A tryptophan set in a helix is the most distinctive residue of the site on this target, an NRDE family protein from unclassified Porticoccaceae. All structures here are modeled, and every binding effect is a prediction rather than a measurement.

Target: MCLLAIAFNHRPDVALAVCSNRDEFYQRPTLPMHWWQDMPVLAGRDKKEGGTWMGLSRSGRFAAVTNFRDLSKPGFHEARPKSRGNLVTDFLCSQASAQNWVNSVLESLDLYGGFNLLIYDGEQLLYLNNFNNQVRSLEPGIYALSNHLLDSPWPKVDYARQRLTETLDDQRSNQQICDDLLGLLEKNQNYPDHLLPDTGVSADWERRLSSAFIVAEDYGTRASTSIVLSNSGSSVAERTYIKGIAEQSEIFTF

Starting nanobody: QVQLVESGGGLVQAGGSLRLSCAASGRTSSIFRVGWFRQAQGKEREFVATIILEDDFTYYTNSVKGRFTISRDDATNTVYLQMNSLKPEDTAIYYCAAALDFFGISLKRTSEFNYWGQGTQVTVSS

Here is the predicted structure of the unmutated complex.
Amino acid sequence: MCLLAIAFNHRPDVALAVCSNRDEFYQRPTLPMHWWQDMPVLAGRDKKEGGTWMGLSRSGRFAAVTNFRDLSKPGFHEARPKSRGNLVTDFLCSQASAQNWVNSVLESLDLYGGFNLLIYDGEQLLYLNNFNNQVRSLEPGIYALSNHLLDSPWPKVDYARQRLTETLDDQRSNQQICDDLLGLLEKNQNYPDHLLPDTGVSADWERRLSSAFIVAEDYGTRASTSIVLSNSGSSVAERTYIKGIAEQSEIFTF
Amino acid sequence: QVQLVESGGGLVQAGGSLRLSCAASGRTSSIFRVGWFRQAQGKEREFVATIILEDDFTYYTNSVKGRFTISRDDATNTVYLQMNSLKPEDTAIYYCAAALDFFGISLKRTSEFNYWGQGTQVTVSS
């Protein structure tokens, strides 16, 4: 997961609205979003680790995780005993409140690589990361996340927040919102160098990675996903890509 | 800056095994991927295997899949290539390479790797 925007109680009729892009190696085996057979989860599935980066439960829980790399530590990037994708599935399958669930995992955060986690239990939206061990109960509003802290002032993060706000300020059905959100993150635009973050990669790579939608030879945006949880029901739309070319589109209502 | 030193090459009979090592030093915390490449005499350098250090995702060229295994040891900042069931066609200079990219744009292209070792000779006799 490389970019996510989320609106929490921004409109009275929409509890949650999410749009996201997942970037990954094209060769990494992945299933697109589907209802899983072994647990009550709607998500894509990473076949290497068996977990996911974002999903929903049938009871209306939501979770998403992004990776965070800590370049300040010496040595190779250390493999950790637990996959970050398991945070998502564990929460989605839990019946605990978001706060109680977070409390139950606080002592095991060092078992995972660096992450940002957003979880929604039907009432609260919480943000958790393990690089400064922050837990935040989020107020109603609009937030965005990439591979850094929540609402980092990166051009694509600001773009995602602005576009989500504009879409939700119009009167639209859940399906119209999902369709509009699905298209918002297809922007393949570079930004001027002075606006780019310094994440420890080359300047050329900071430019390439600044786009909401990424296309490279072996790596890029593989899925765009939109979610609306509202008073009148839930809608999900996903479009998959190979090298920037749309492959499949799916719609889920429940 | 990153430096890479290969070792473990040598002469071996067909069907034998060798283990190559790639020891990394310098700014190793910035390494995202390590790859093995090889160059037979009179040919272009070709991709053999790569490992993504974040989650140990591995990828192999078809001619070595099932025979070669790439792995790592974080305590020594070393990446290994275990080569089993060696064939005369595996004879080449083997190079390790490191990519500093946070993202893996290409798993296979030599231009995507920032640092290279000097190479180690592997010779497989019939």

Each mutant makes its swaps in the reference, the best nanobody so far.

## Mutant 1

Problem: What is the predicted binding outcome of phenylalanine 102 to arginine, in CDR3?

Solution: No meaningful shift, so the starting design remains the reference. Neither version docks reliably enough to compare contacts.

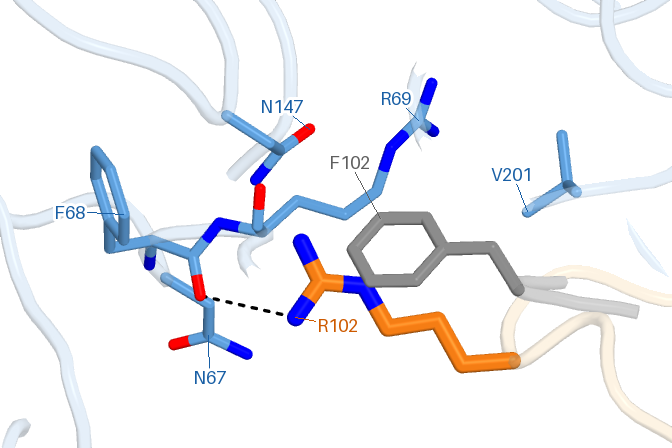
Phenylalanine 102 (gray) to arginine (orange), with target Asn67, Arg69 and Val201 (blue). Throughout, dashed lines are the polar contacts of just the one model drawn; some don't hold up in repeat predictions, and the text doesn't count them.

## Mutant 2

Problem: If arginine 33 to aspartate, in CDR1, were the only change, would predicted binding stay the same?

Solution: No, it would decrease. The charge reverses, but without a trustworthy pose the cause is unclear.

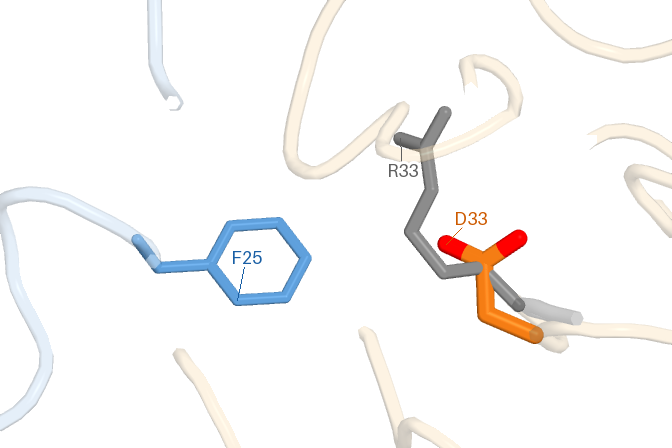
Arginine 33 to aspartate, with target Phe25.

## Mutant 3

Problem: Would serine 106 to arginine, in CDR3, make the binder better?

Solution: Probably not; it is predicted to be worse. A small hydroxyl gives way to a long cation, and docking remains uncertain.

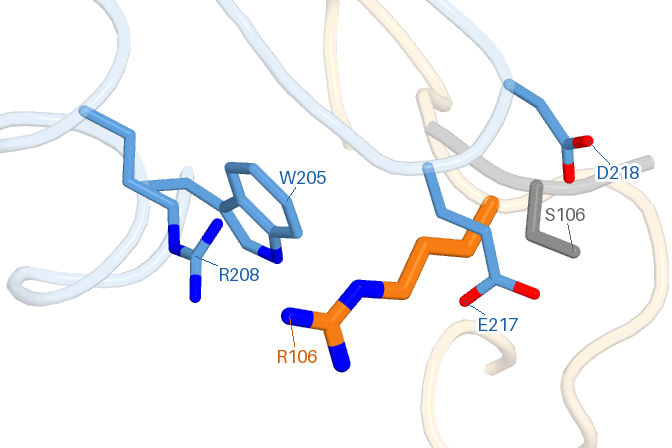
Serine 106 to arginine, with target Arg208, Glu217 and Asp218.

## Mutant 4

Problem: What is predicted for phenylalanine 57 to glutamine (CDR2) with glutamate 112 to phenylalanine (CDR3)?

Solution: Reduced binding. No dependable contacts show which swap is responsible.

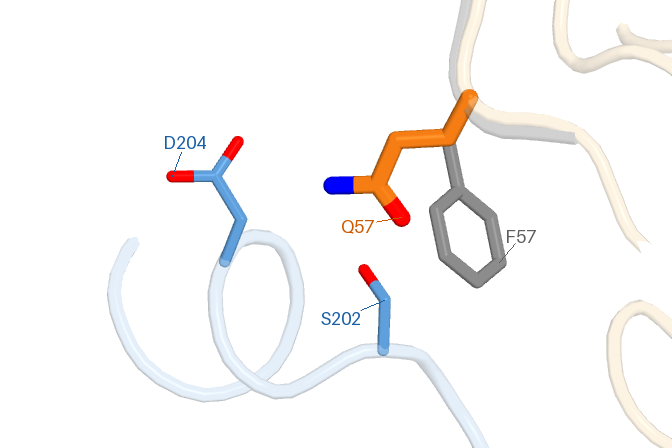
Phenylalanine 57 to glutamine, the old binder overlaid on the new pose, with target Ser202 and Asp204.

## Mutant 5

Problem: With only aspartate 55 to valine, in CDR2, would predicted binding hold steady?

Solution: No, it would fall. A charge is removed, but the placement is too uncertain to explain the loss.

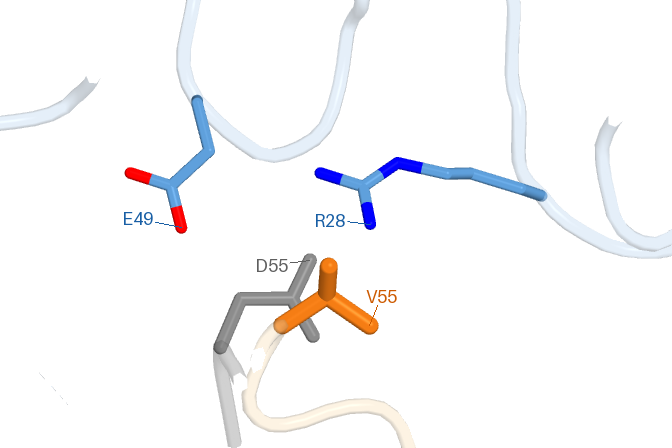
Aspartate 55 to valine, with target Arg28 and Glu49.

## Mutant 6

Problem: Would phenylalanine 103 to leucine with isoleucine 105 to phenylalanine, both in CDR3, help?

Solution: Probably, yes; predicted binding improves, making this the reference. A credible pose emerges, with Leu103 against target Leu209 and Tyr219. Phe105 rests on target Arg208 and Ala216 and hydrogen-bonds backbone to backbone with Asp218. Better hydrophobic fit is plausible, though neither swap earns the credit alone.

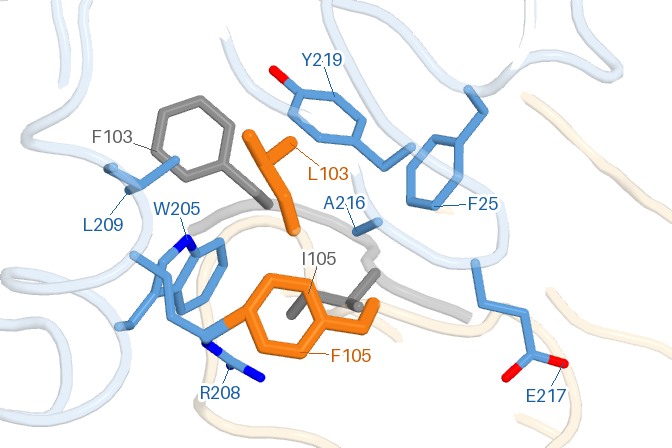
Phenylalanine 103 to leucine and isoleucine 105 to phenylalanine, with target Arg208, Leu209 and Tyr219.

## Mutant 7

Problem: What is the binding outcome of phenylalanine 32 to tyrosine (CDR1) with leucine 107 to phenylalanine (CDR3)?

Solution: A predicted reduction. In the reference, Phe32 meets target Arg69 and Leu71, while Leu107 fits against target Phe25, Gln27 and Asp218. The mutant no longer docks convincingly, perhaps because either larger side chain crowds its neighbors.

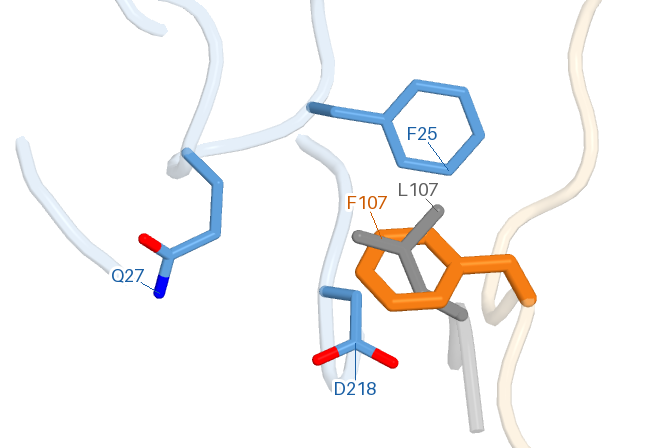
Leucine 107 to phenylalanine, with target Phe25, Gln27 and Asp218.

## Mutant 8

Problem: If phenylalanine 57 to tryptophan, in CDR2, were the only difference, would predicted binding be unchanged?

Solution: No, it would increase, and this becomes the reference. Trp57 keeps the contacts with target Gln27, Arg28 and Lys48 and also reaches Phe25. The broader ring apparently outweighs binder Thr28 leaving target Gly75.

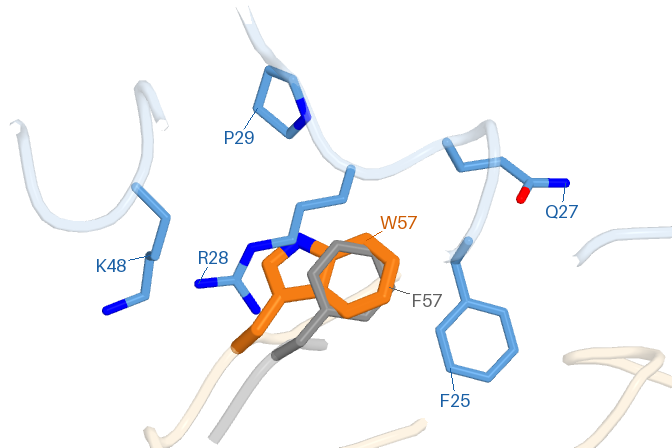
Phenylalanine 57 to tryptophan, with target Phe25, Gln27, Arg28 and Lys48.

## Mutant 9

Problem: Would glycine 104 to alanine, in CDR3, improve the binder?

Solution: Probably not; predicted binding looks unchanged, so glycine stays. Gly104 grazes target Phe25, Trp205 and Tyr219, whereas alanine presses on Phe25. Binder Asp101 loses its packing with target Trp205, possibly canceling the gain.

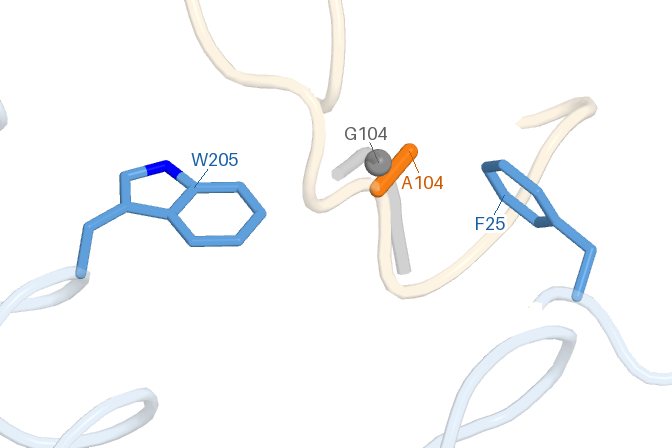
Glycine 104 to alanine, with target Phe25 and Trp205.

## Mutant 10

Problem: What follows from tyrosine 59 to glutamine (CDR2) with leucine 103 to alanine (CDR3)?

Solution: Weaker predicted binding. Gln59 only brushes target Gln27, which the tyrosine lies against. Ala103 keeps target Trp205 but loses Leu209 and Tyr219. Thinner packing at either position could be responsible.

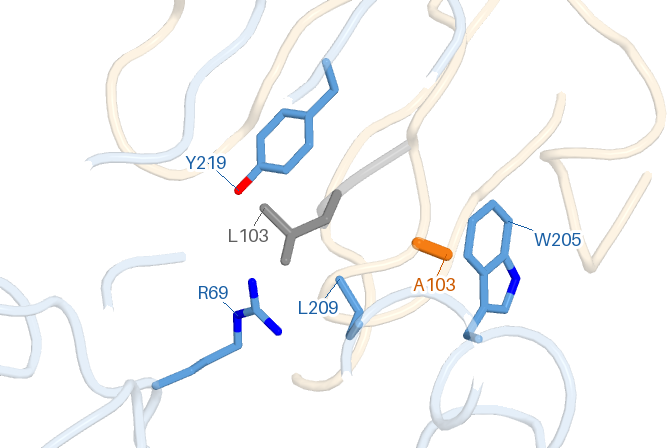
Leucine 103 to alanine, with target Trp205, Leu209 and Tyr219.

## Mutant 11

Problem: With leucine 103 to proline alone, in CDR3, would predicted binding remain the same?

Solution: No, it would increase greatly, giving a new reference. Proline retains target Leu209 and Tyr219, adds Met1, and trades packing on Trp205 for a backbone hydrogen bond to it. The backbones of binder Ser29 and Ile31 now bond to target His77, and binder Leu107 gains packing against target Asp218. Proline's ring restricts the backbone and may hold the loop in a fitting shape.

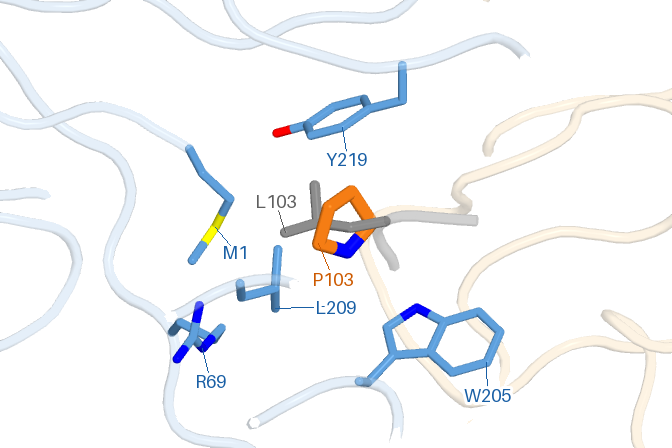
Leucine 103 to proline, with target Met1, Trp205, Leu209 and Tyr219.

## Mutant 12

Problem: Would serine 30 to isoleucine (CDR1) with lysine 108 to glutamate (CDR3) make a better binder?

Solution: Probably not; the prediction worsens. Position 30 exchanges a glancing touch on target His77 for a backbone hydrogen bond to Arg69. CDR1 gains packing on target Phe76, but binder Ile31 loses its His77 bond and binder Asp101 loses target Val201 and Ser202. Position 108 still skims target Asp218, now with like charge. Either repulsion or the lost contacts may matter.

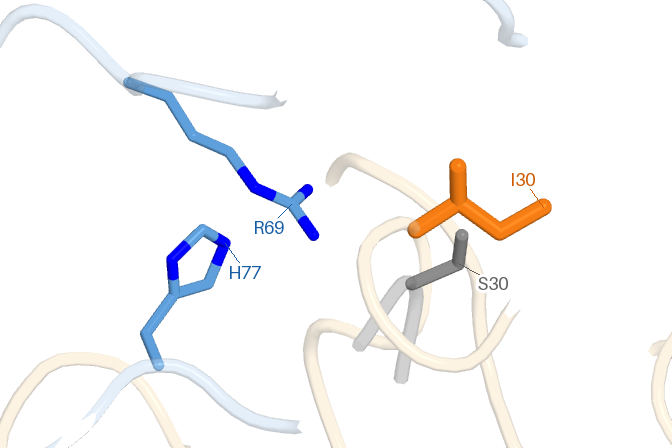
Serine 30 to isoleucine, with target Arg69 and His77.

## Mutant 13

Problem: What is the outcome of serine 29 to phenylalanine (CDR1) with alanine 99 to valine (CDR3)?

Solution: Predicted binding drops. Val99, unlike alanine, reaches target Trp205, while Phe29 finds no stable partner. Binder positions 29, 31 and 54 lose their contacts with target His77, and Pro103 loses its bond to target Trp205. Extra packing by binder Phe102 and Pro103 seems not to compensate.

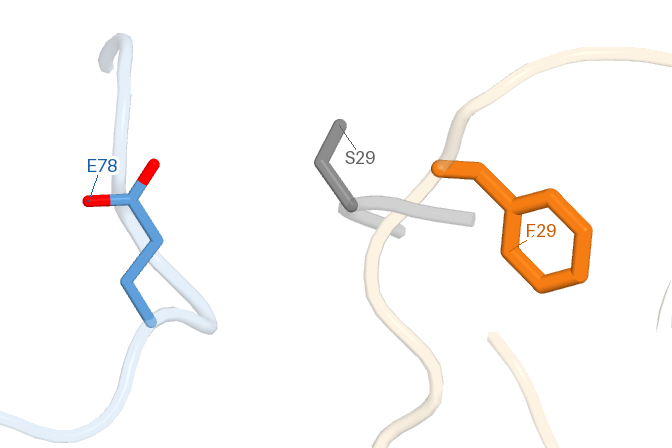
Serine 29 to phenylalanine, with target Glu78.

## Mutant 14

Problem: If glutamate 112 to isoleucine, in CDR3, were the sole swap, would predicted binding stay level?

Solution: No, it would fall sharply. Both side chains lie against target Trp205, so the local contact explains little. The cost may arise elsewhere: binder Ile31, Phe32 and Glu54 release target His77 as CDR1 picks up target Pro74 and Phe76.

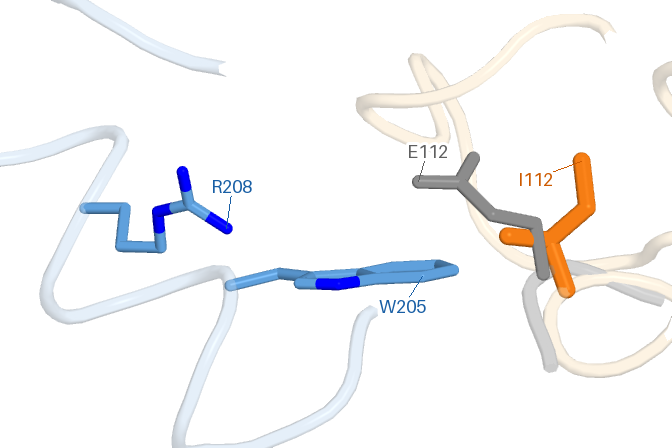
Glutamate 112 to isoleucine, with target Trp205 and Arg208.

## Mutant 15

Problem: Would phenylalanine 102 to isoleucine, in CDR3, be an improvement?

Solution: Probably not; it is predicted to be far worse. The ring sits on target Arg69 and Leu71, whereas isoleucine merely grazes Val201 and Trp205. Binder Pro103 gains target Phe25, but binder Phe32 and Glu54 leave target His77, and Asp101 loses its bond to target Ser202. The flat ring seems to support this pose; arginine may be tolerated in mutant 1 because there is no settled interface to disrupt.

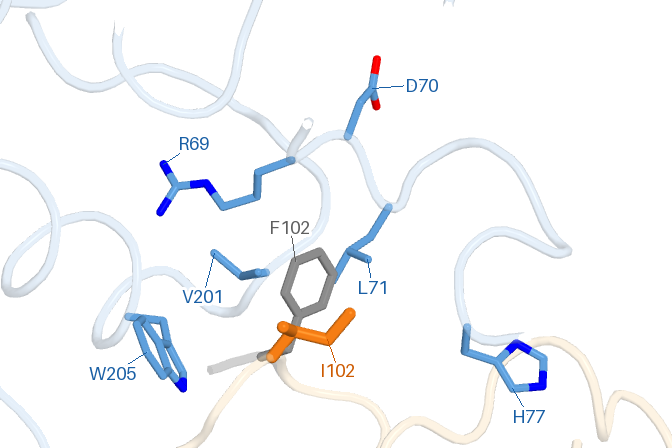
Phenylalanine 102 to isoleucine, with target Arg69, Leu71, Val201 and Trp205.

## Mutant 16

Problem: What results from serine 29 to phenylalanine (CDR1) with leucine 100 to valine (CDR3)?

Solution: No meaningful shift in predicted binding, so the reference stands. Phe29 meets target Pro74, and Val100 brushes target Val201 as well as Leu71. The losses of mutant 13 recur, but binder Asp101 gains a backbone hydrogen bond to target Trp205, which may help offset them.

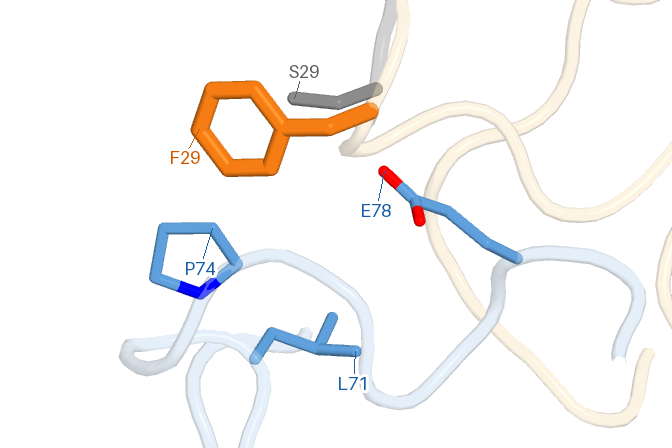
Serine 29 to phenylalanine, with target Leu71, Pro74 and Glu78.

## What the target wants

Mutant 11 is the overall best, predicted to bind far better than the start. It carries the new residues Trp57, Pro103 and Phe105.

Final nanobody: QVQLVESGGGLVQAGGSLRLSCAASGRTSSIFRVGWFRQAQGKEREFVATIILEDDWTYYTNSVKGRFTISRDDATNTVYLQMNSLKPEDTAIYYCAAALDFPGFSLKRTSEFNYWGQGTQVTVSS

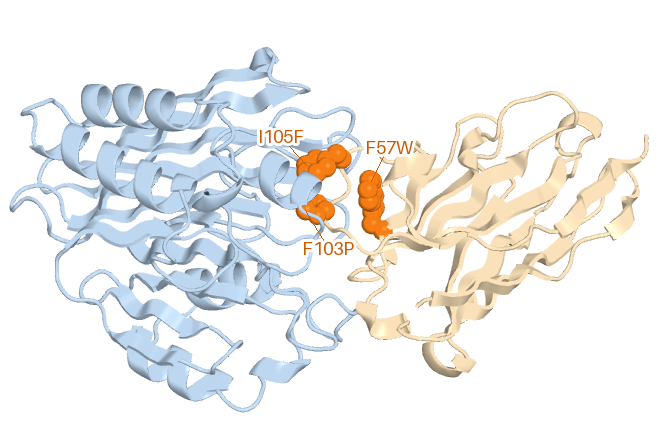
The final complex, target pale blue and binder pale orange, with changed side chains as orange spheres.

The predictions favor a CDR3 that covers the hydrophobic patch of target Trp205, Leu209 and Tyr219, with proline at 103 and phenylalanine at 105, although the latter is never tested alone. They also favor an aromatic ring at 102 against target Arg69 and Leu71, and glutamate at 112. In the final model, binder Ser106 and Leu107 hydrogen-bond to target Asp218, and binder Arg109 pairs with target Glu217.

In CDR2, they favor tryptophan at 57, reaching target Phe25. The binder's acidic Glu54 and Asp55 form salt bridges with target Arg84 and Arg28, respectively, while the CDR1 backbone holds target His77.

The predictions argue against isoleucine at 102 or 112 and, less certainly because those swaps come in pairs, against alanine at 103 or added bulk at 32 and 107.